Substitutions in an antibody Fv directed at an MGMT family protein

The target was an MGMT family protein from Desulfuromonadales.

Target sequence: MAEKKTGLLFQCIYTLVKQIPPGYVCSYGCLAQKVGCTARTVGFALSALPARNDVPWQRIVNSRGMISPRADGGRHQLQRDLLEIEGVCFDGTNRIDLIAHGWNFP

Starting Fv, numbered sequentially along each chain, with its residues marked VH or VL below: VH: EVQLQQSGPELVKPGASVKMSCKASGYDFESYLLHWVKQKPGQGLEWIGYIVPEFGTTKYNEKFKGKATLTSDKSSSTAYMELSSLTSEDSAVYYCARLLDEGYWGQGTLVTVSA VL: DIVMTQSPATLSVTPGDRVSLSCRASQSNGPGSHWYRQKSHESPRLLIKYIRELTSGIPSRFSGSGSGSDFTLSINSVEPEDVGVYYCQNSSYDLITFGSGTKLEIK

Co-folded model of the target and the binder:
């Protein structure tokens, strides 16, 4: 588990992720820039979420609008299902159009 | 290879509850949403909700809140739906399904509510 | 909530006819329409996803089209095995909505 400084950073990340409405996504890099951390740190924070949580982690994708297919216990497939039921479209190369679905924080 | 095997038909009295099962095989049960769909005889398809088996979290069509309860057991790759306070309006075939991707459906569980 | 309105409710045709089934979504957001066919005494089967992508094993006589809120499933030469009820389906805002269905019959 992260220490107190990491915990405050993670909470900042989670707060911003909660602002993304259903049907919209944000890249790891864009969220990281808004928070003032690295994209890797955003990924780390999301992987640290407990099984039951209220953070819409599924709405964070890579800068190409793709779900990272790395082994994560099958969460990449779950992420796709969750995004699709929110109305997010994947094209024939499994990309999300970030112009259509990208979230711009106010 | 993907299969969703549902429990057998149920004949129940009004006011009772019924719990049906949907056993998944041929895929990683935790990796996909599992949906439930109602179809009254001679009628269309009505979405009930889904469960996220990895987390046990659920989403319900508002019409079915208080009527349907979705649970799952990761160790047996089995999802369950319980219907409470049964009335004749609950008589239907109930399907479990992976709706997106390739669209895999169970064979359905017939529930008949009869006095 | 998105309402999916299908027309016609019933379509009676002769084998070889070209047919079109309509589906209108009440909102234009989301992935468009997916299409299912349910044959008598069977579970529904996904035919088309994302407006026009045929799923595995679906004959090329089936096609999908549409944009915005209007979607069409077409069969360019109906065969007797195509009888059944066709449902469109959409998802948005964590909700799944099926259309009311179009029953396809052979005269």
């Amino acid at each position: 588990m992260a220490e107190k400084k990491t915990g405050l950073l993670f909470q900042c990340i989670y707060t911003l992720v909660k602002q993304i409405p259903p049907g919209y996504v944000c890249s790891y890099g864009c969220l990281a820039q808004k928070v003032g951390c690295t994209a890797r740190t955003v990924g780390f924070a999301l992987s640290a979420l407990p099984a039951r949580n209220d953070v819409p982690w599924q709405r964070i994708v890579n800068s190409r609008g793709m779900i990272s297919p790395r082994a994560d216990g099958g969460r990449h497939q779950l992420q796709r299902d969750l995004l699709e039921i929110e109305g997010v479209c994947f094209d024939g190369t499994n990309r999300i159009d970030l112009i259509a679905h990208g979230w711009n924080f106010p | 290879e993907v299969q969703l095997q549902q429990s057998g038909p149920e004949l129940v009295k009004p006011g009772a509850s019924v719990k049906m099962s949907c056993k998944a095989s041929g895929y990683d049960f935790e990796s996909y949403l599992l949906h439930w769909v109602k179809q009254k005889p001679g009628q269309g398809l009505e979405w009930i909700g889904y469960i996220v088996p990895e987390f046990g979290t659920t989403k319900y069509n508002e019409k079915f809140k208080g009527k349907a309860t979705l649970t799952s057991d990761k160790s047996s790759s089995t999802a369950y739906m319980e219907l409470s306070s049964l009335t004749s309006e609950d008589s239907a075939v109930y399907y479990c399904a992976r709706l997106l991707d390739e669209g895999y459906w169970g064979q359905g569980t017939l529930v008949t509510v009869s006095a | 909530d998105i309402v999916m309105t299908q027309s016609p409710a019933t379509l009676s045709v002769t084998p070889g006819d070209r047919v079109s089934l309509s589906c209108r979504a009440s909102q234009s957001n989301g992935p468009g329409s997916h299409w299912y066919r349910q044959k008598s005494h069977e579970s529904p089967r996904l035919l088309i996803k994302y407006i026009r992508e045929l799923t595995s094993g679906i004959p090329s006589r089936f096609s999908g089209s549409g944009s915005g809120s209007d979607f069409t499933l077409s069969i360019n030469s109906v065969e007797p095995e195509d009888v059944g009820v066709y449902y469109c389906q959409n998802s948005s805002y964590d909700l799944i909505t099926f259309g009311s269905g179009t029953k396809l019959e052979i005269k």

All structures and binding effects described here were predicted by computation, not measured in a laboratory.

The first candidate combined VH Leu33Arg, VL Gly30Ser and VL Leu95Ile. Next to the starting design, which served as the running best, it was predicted to bind far worse. No reliable pose emerged. VH Leu33, in CDR-H1, had packed against the target's Leu78, Asp81 and Leu82, whereas both VL residues had only grazed the target. A long, charged arginine plausibly fitted poorly between the leucines, although the substitutions were not separated.

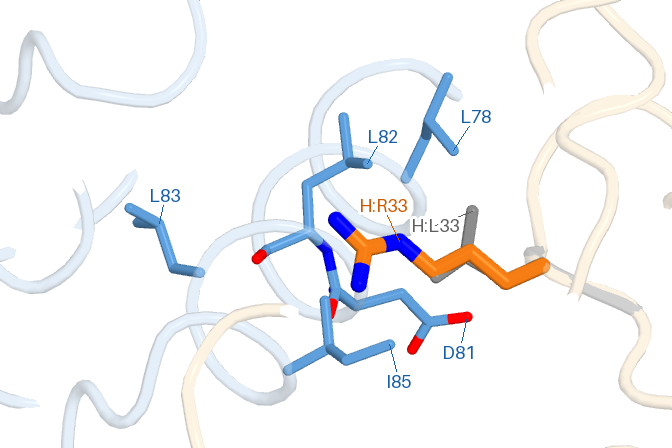
VH Leu33Arg laid onto the earlier pose near target Leu78, Asp81, Leu82 and Ile85, with the old side chain gray, the new orange and the target blue. These views use one predicted model apiece and draw its polar contacts as dashes; a bond that most other predictions lack is treated as absent in the text.

VL Pro31Ala was likely a setback. The CDR-L1 proline had rested against Gly87 in a target loop, and the alanine variant could not be placed with confidence. Alanine offers less surface and leaves the backbone more flexible, either of which might have loosened the fit.

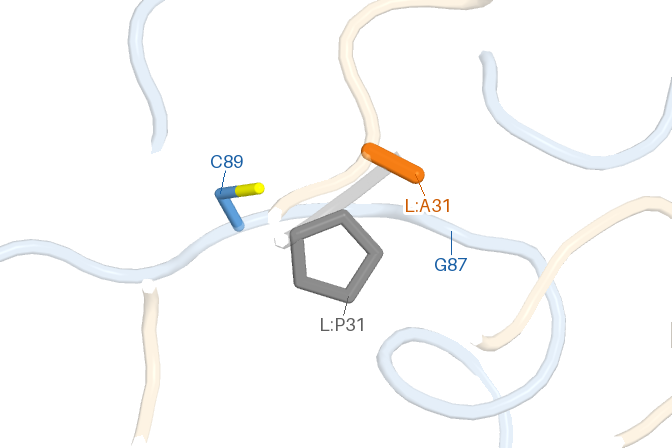
VL Pro31Ala beside target Gly87 and Cys89.

Computationally, the binder carrying VH Asp28Glu, Leu33Phe and Leu100Val compared very unfavorably with the running best. Its pose was uncertain. VH Asp28 had made no steady contact, but VH Leu33 had lain against the target helix and VH Leu100, in CDR-H3, against Glu84. Enlarging one packing residue while shortening another may have spoiled the match to the helix.

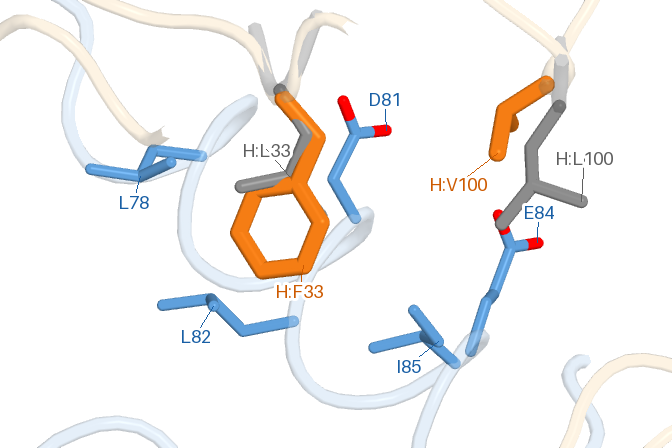
VH Leu33Phe and Leu100Val laid onto the earlier pose near target Leu78, Asp81, Leu82, Glu84 and Ile85.

Next to the running best, the VH Ser31Ile variant was predicted to bind worse. The CDR-H1 serine had nestled against the target's Gly74 and Gln77, its backbone hydrogen-bonded to that of Leu78. Isoleucine gave no dependable pose, perhaps because a branched side chain obstructed so close an approach.

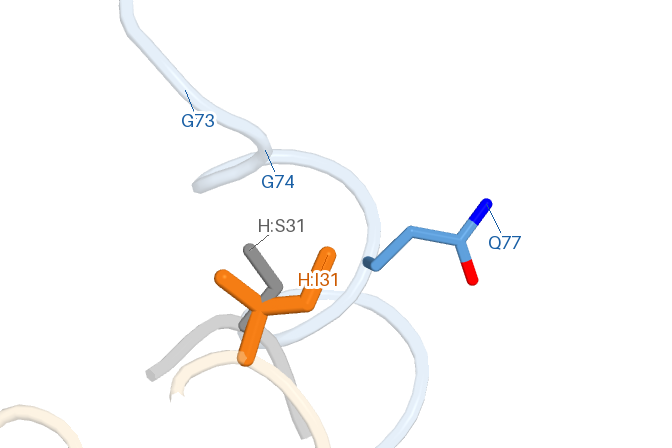
VH Ser31Ile beside target Gly73, Gly74 and Gln77.

VH Ser31Asp was likely a step backward as well, and its placement was similarly unresolved. Since both a hydrophobic and an acidic replacement fared worse, the site beside the target's Gly74 appeared to favor a small, neutral residue.

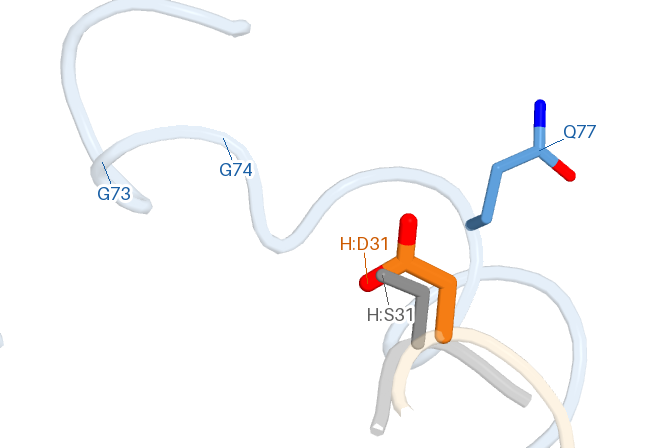
VH Ser31Asp beside target Gly73, Gly74 and Gln77.

In the calculations, the candidate carrying VH Tyr32Glu, VH Gly56Leu and VL Tyr93His bound less favorably than the running best. No trustworthy pose was found. VH Tyr32 had packed and hydrogen-bonded with the target's Gln77, VH Gly56 had brushed Arg52, and VL Tyr93 had made a backbone hydrogen bond to Glu86. Replacing a ring with a carboxylate near the target's Asp81 was one possible cause.

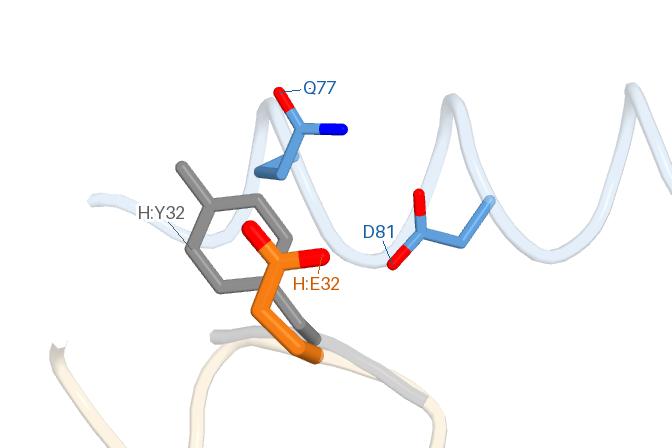
VH Tyr32Glu beside target Gln77 and Asp81.

Against the running best, the variant with VL Ser92Ile and Tyr93Ile was expected to bind worse. These CDR-L3 residues had formed main-chain hydrogen bonds with the target's Ile85 and Glu86, respectively, and the variant lacked a settled pose. Such bonds depend on loop shape, which adjacent β-branched residues could have altered.

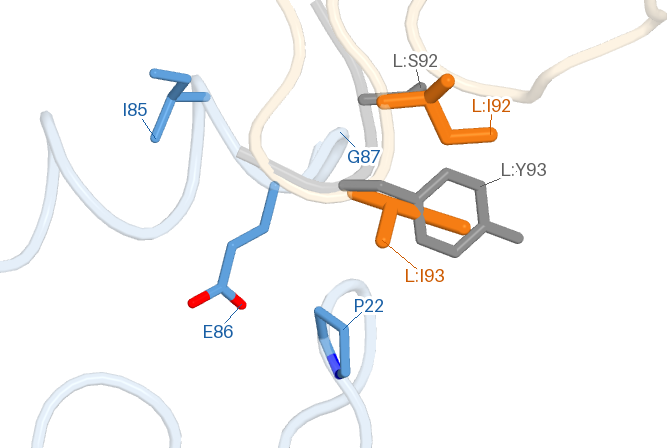
VL Ser92Ile and Tyr93Ile near target Pro22, Ile85, Glu86 and Gly87.

VH Tyr32Asp together with VH Val52Ile was likely a large setback. The resulting complex could not be modelled reliably. The tyrosine had engaged the target's Gln77, and the CDR-H2 valine had packed against Leu78. Isoleucine was the milder change, so suspicion fell on again placing an acid near the target's Asp81.

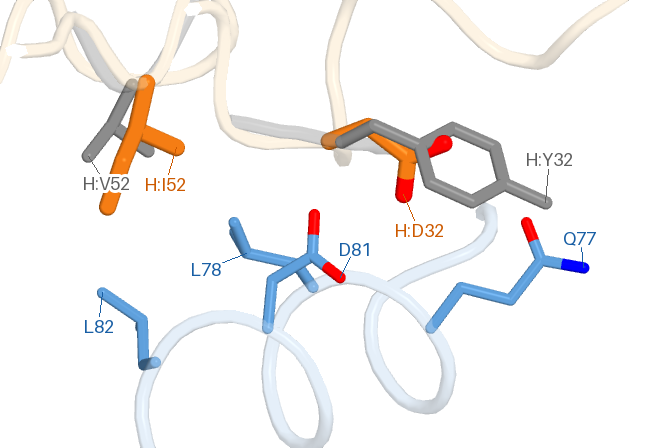
VH Tyr32Asp and Val52Ile laid onto the earlier pose near target Gln77, Leu78, Asp81 and Leu82.

Computationally, the binder carrying VH Leu33Met alone bound much less favorably than the running best. It had no convincing pose. Methionine is hydrophobic but unbranched and more flexible, so the result suggested that leucine's particular shape mattered against the target's Leu78, Asp81 and Leu82.

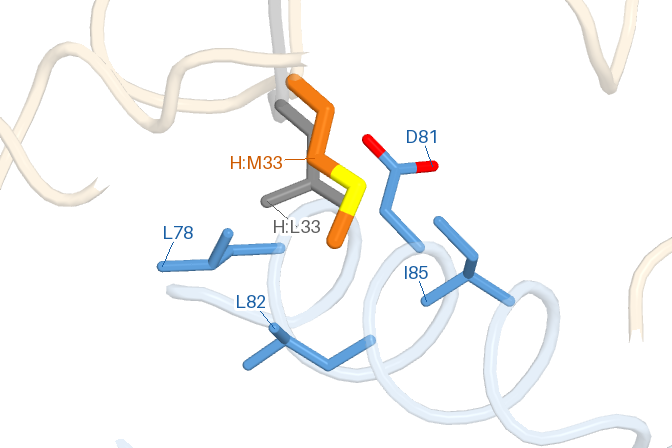
VH Leu33Met beside target Leu78, Asp81, Leu82 and Ile85.

Next to the running best, the variant with VH Val52Ile and VL Ser91Asn was predicted to bind about equally well. The isoleucine still packed against the target's Leu78, and the CDR-L3 asparagine preserved serine's contact with Ile85 and its hydrogen bond to the Glu84 backbone. VH Thr57 gained contact with Arg52, while VL Ser92 lost its backbone bond to Ile85. Neither substitution was kept, but the tolerance of isoleucine here cast further suspicion on the earlier VH Tyr32Asp.

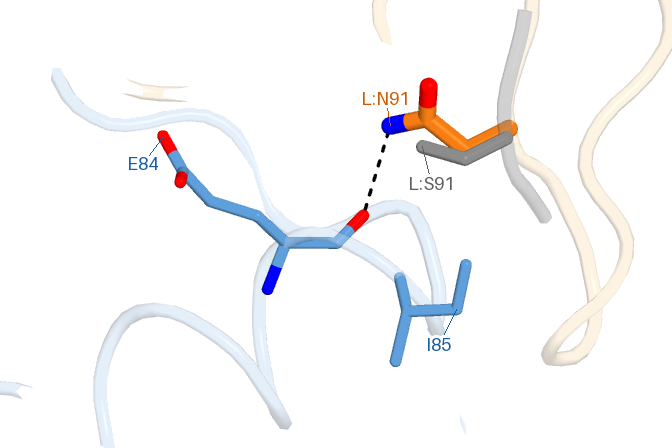
VL Ser91Asn beside target Glu84 and Ile85.

Pairing VH Leu33Met with VH Phe55Leu was likely detrimental. The pose was indeterminate. Besides disturbing VH Leu33, this candidate removed a CDR-H2 ring that had lain against the target's Ala51, Arg75 and Leu78. The contacts did not explain why the predicted loss was smaller than with methionine alone.

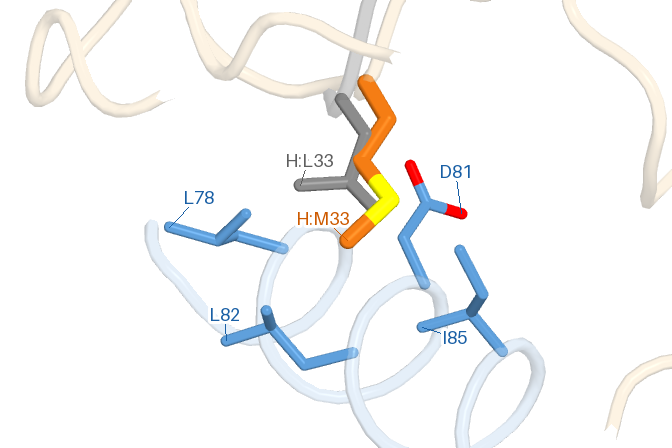
VH Leu33Met, from the paired substitution, beside target Leu78, Asp81, Leu82 and Ile85.

As modelled, the binder carrying only VH Phe55Leu compared unfavorably with the running best. It too eluded confident placement. Leucine probably lacked the broad, flat face with which phenylalanine spanned the target's Ala51 in a loop and Arg75 and Leu78 in the helix.

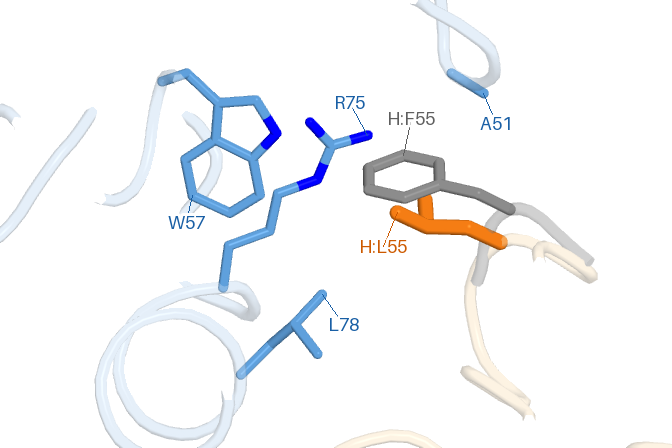
VH Phe55Leu near target Ala51, Trp57, Arg75 and Leu78.

Relative to the running best, the variant with VH Glu54Tyr, VL Pro31Tyr and VL Asp94Asn was predicted to bind far worse. No clear pose was obtained. VH Glu54 had formed a salt bridge with the target's Arg75, VL Pro31 had packed on Gly87, and VL Asp94 had bonded through its backbone to Ile85. The bulky tyrosines may have been hard to accommodate, but no single substitution could be blamed.

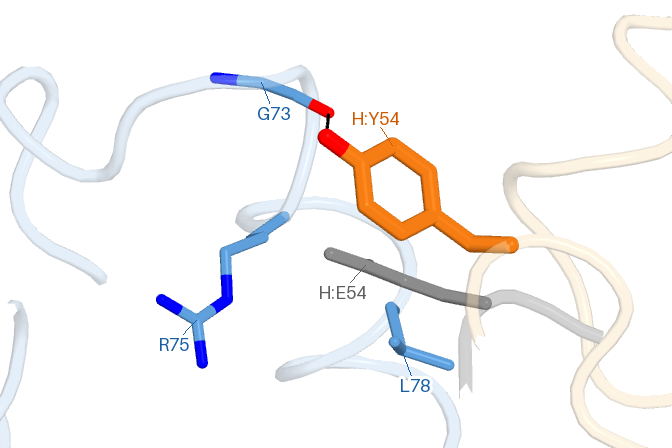
VH Glu54Tyr near target Gly73, Arg75 and Leu78.

VH Tyr32His was likely an improvement, and it became the running best. Tyrosine had engaged the target's Gln77; histidine still packed there but also packed and hydrogen-bonded with Asp81. A compact ring able to donate a hydrogen bond evidently suited this carboxylate, consistent with the poor showing of candidates bearing acids here. The predicted gain came although VL Tyr50 lost its packing on Glu84 and like charges drew close, VH Asp101 to Asp81 and VL Lys49 to Arg80.

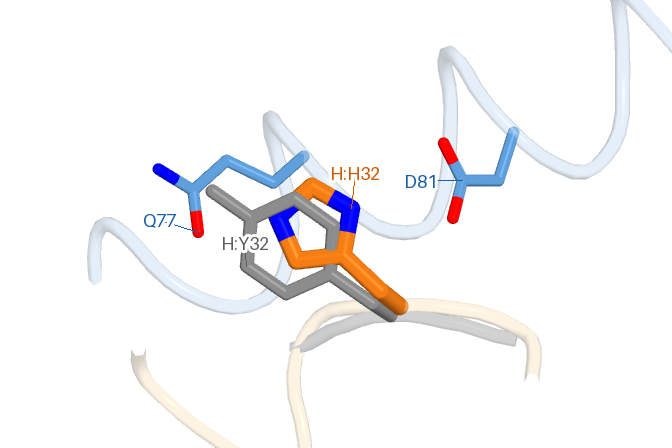
VH Tyr32His beside target Gln77 and Asp81.

Computationally, the binder carrying VL Asp94Gly bound comparably to the new running best. The backbone hydrogen bond to the target's Ile85 survived, suggesting that the aspartate side chain contributed little. VL Pro31 shifted from Gly87 to Cys89, and VL Tyr93 gained contact with Pro22. The glycine was not carried forward.

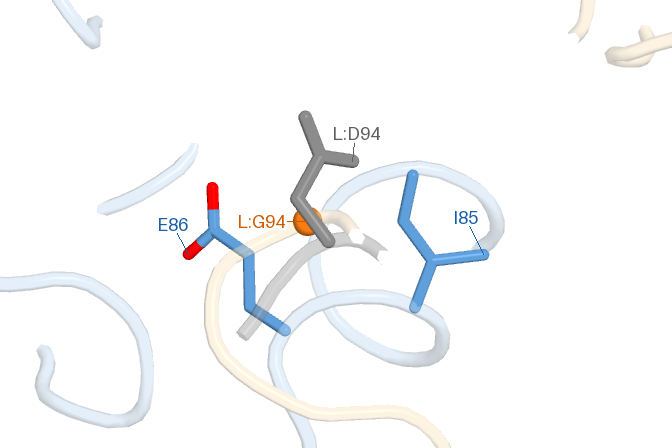
VL Asp94Gly beside target Ile85 and Glu86.

Next to the running best, the variant with VH Leu100Phe and VL Glu53Gln was predicted to bind better, and both substitutions were kept. Phenylalanine extended leucine's packing on the target's Glu84 to include Ile85. In CDR-L2, where glutamate had made no lasting contact, glutamine hydrogen-bonded to the Phe90 backbone. VL Tyr50 packed on Glu84 again, and VH Asp101 no longer crowded Asp81. Broader packing and one less negative charge near an acidic surface could both have helped.

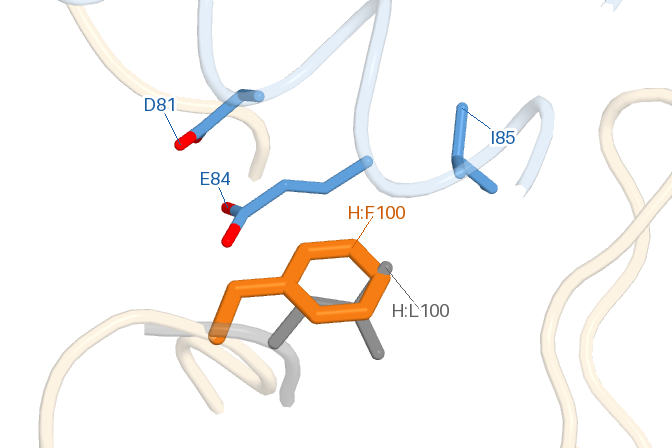
VH Leu100Phe beside target Asp81, Glu84 and Ile85.

VH Leu33Phe, introduced alone on this background, was likely a setback. The ring retained leucine's contacts with the target's Asp81, Leu82 and Ile85 and added Leu78. Elsewhere, VH Asp101 formed a salt bridge with Arg80, VL Tyr50 reached Phe90, and VL Gln53 reached Asp91. However, VH His32 lost both its hydrogen bond and its packing with Asp81. The larger residue seemed to have displaced an interaction worth more than those it added, and leucine stayed.

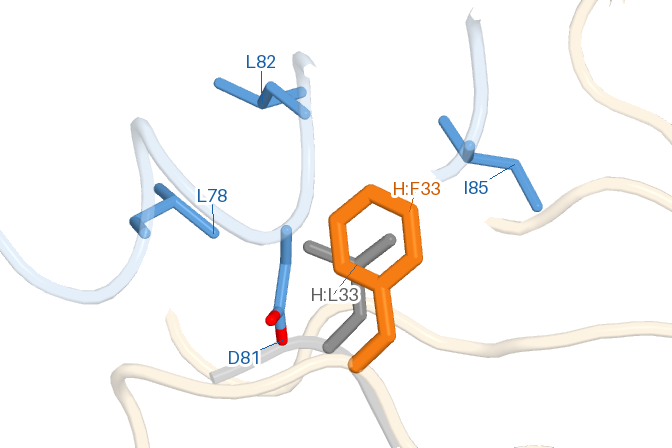
VH Leu33Phe beside target Leu78, Asp81, Leu82 and Ile85.

Computationally, the binder carrying VH Glu54Leu, VL Gly32Ser and VL Ser91Ala compared favorably with the running best, and replaced it. VH Leu54 gave up the salt bridge and only skimmed the target's Arg75 and Leu78. VL Ser32 lightly touched Cys89, where glycine had made no steady contact. VL Ala91 traded serine's bond to the Glu84 backbone and packing on Ile85 for glancing contacts from Glu84 to Gly87, and VL Pro31 lost its packing on Gly87. These contacts did not explain the gain, and no substitution could be credited individually.

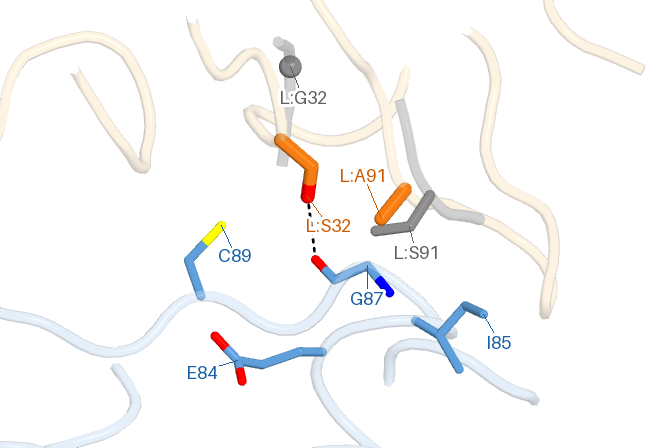
VL Ser91Ala and Gly32Ser near target Glu84, Ile85, Gly87 and Cys89.

That candidate was the best overall. It carried VH Tyr32His, Glu54Leu and Leu100Phe with VL Gly32Ser, Glu53Gln and Ser91Ala, had a confidently modelled interface, and was predicted to bind far better than the starting design.

Final Fv: VH: EVQLQQSGPELVKPGASVKMSCKASGYDFESHLLHWVKQKPGQGLEWIGYIVPLFGTTKYNEKFKGKATLTSDKSSSTAYMELSSLTSEDSAVYYCARLFDEGYWGQGTLVTVSA VL: DIVMTQSPATLSVTPGDRVSLSCRASQSNGPSSHWYRQKSHESPRLLIKYIRQLTSGIPSRFSGSGSGSDFTLSINSVEPEDVGVYYCQNASYDLITFGSGTKLEIK

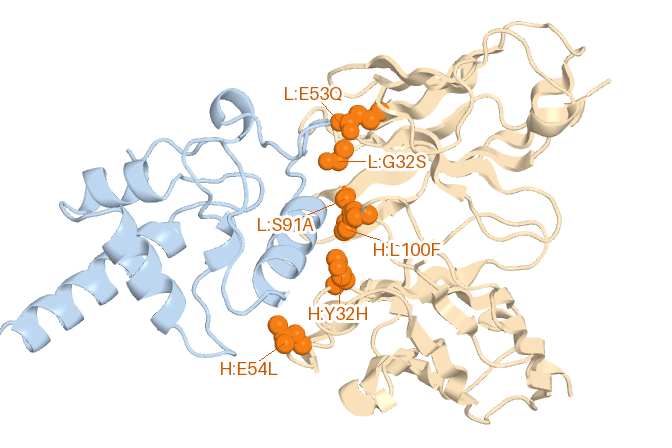
The whole final complex, with the target pale blue, the binder pale orange and side chains differing from the start as orange spheres.

The predictions favored a binder that followed the target's helical surface from Gly74 to Glu86. CDR-H1 needed a small, neutral residue at VH 31 beside Gly74, histidine at VH 32 to hydrogen-bond with Gln77 and Asp81, and leucine at VH 33 against Asp81, Leu82 and Ile85. Around the target's Leu78, they favored an aromatic ring at VH 55 and accepted valine or isoleucine at VH 52. Ile85 was surrounded by hydrophobic side chains, including VH Tyr50, VH Phe100 and VL Ile96, while the backbone of VL 92 to 94 bonded to Ile85 and Glu86. Neutral hydrogen-bond donors, VL Tyr50 and Gln53, served Glu84 and the Phe90 backbone.

The predictions disfavored larger residues at VH 31, every replacement tried at VH 33, leucine at VH 55 and alanine at VL 31. Less certainly, they argued against acids at VH 32 and paired isoleucines at VL 92 and 93. The salt bridge to the target's Arg75 appeared dispensable, and close fit along the helix seemed to matter more than added contacts.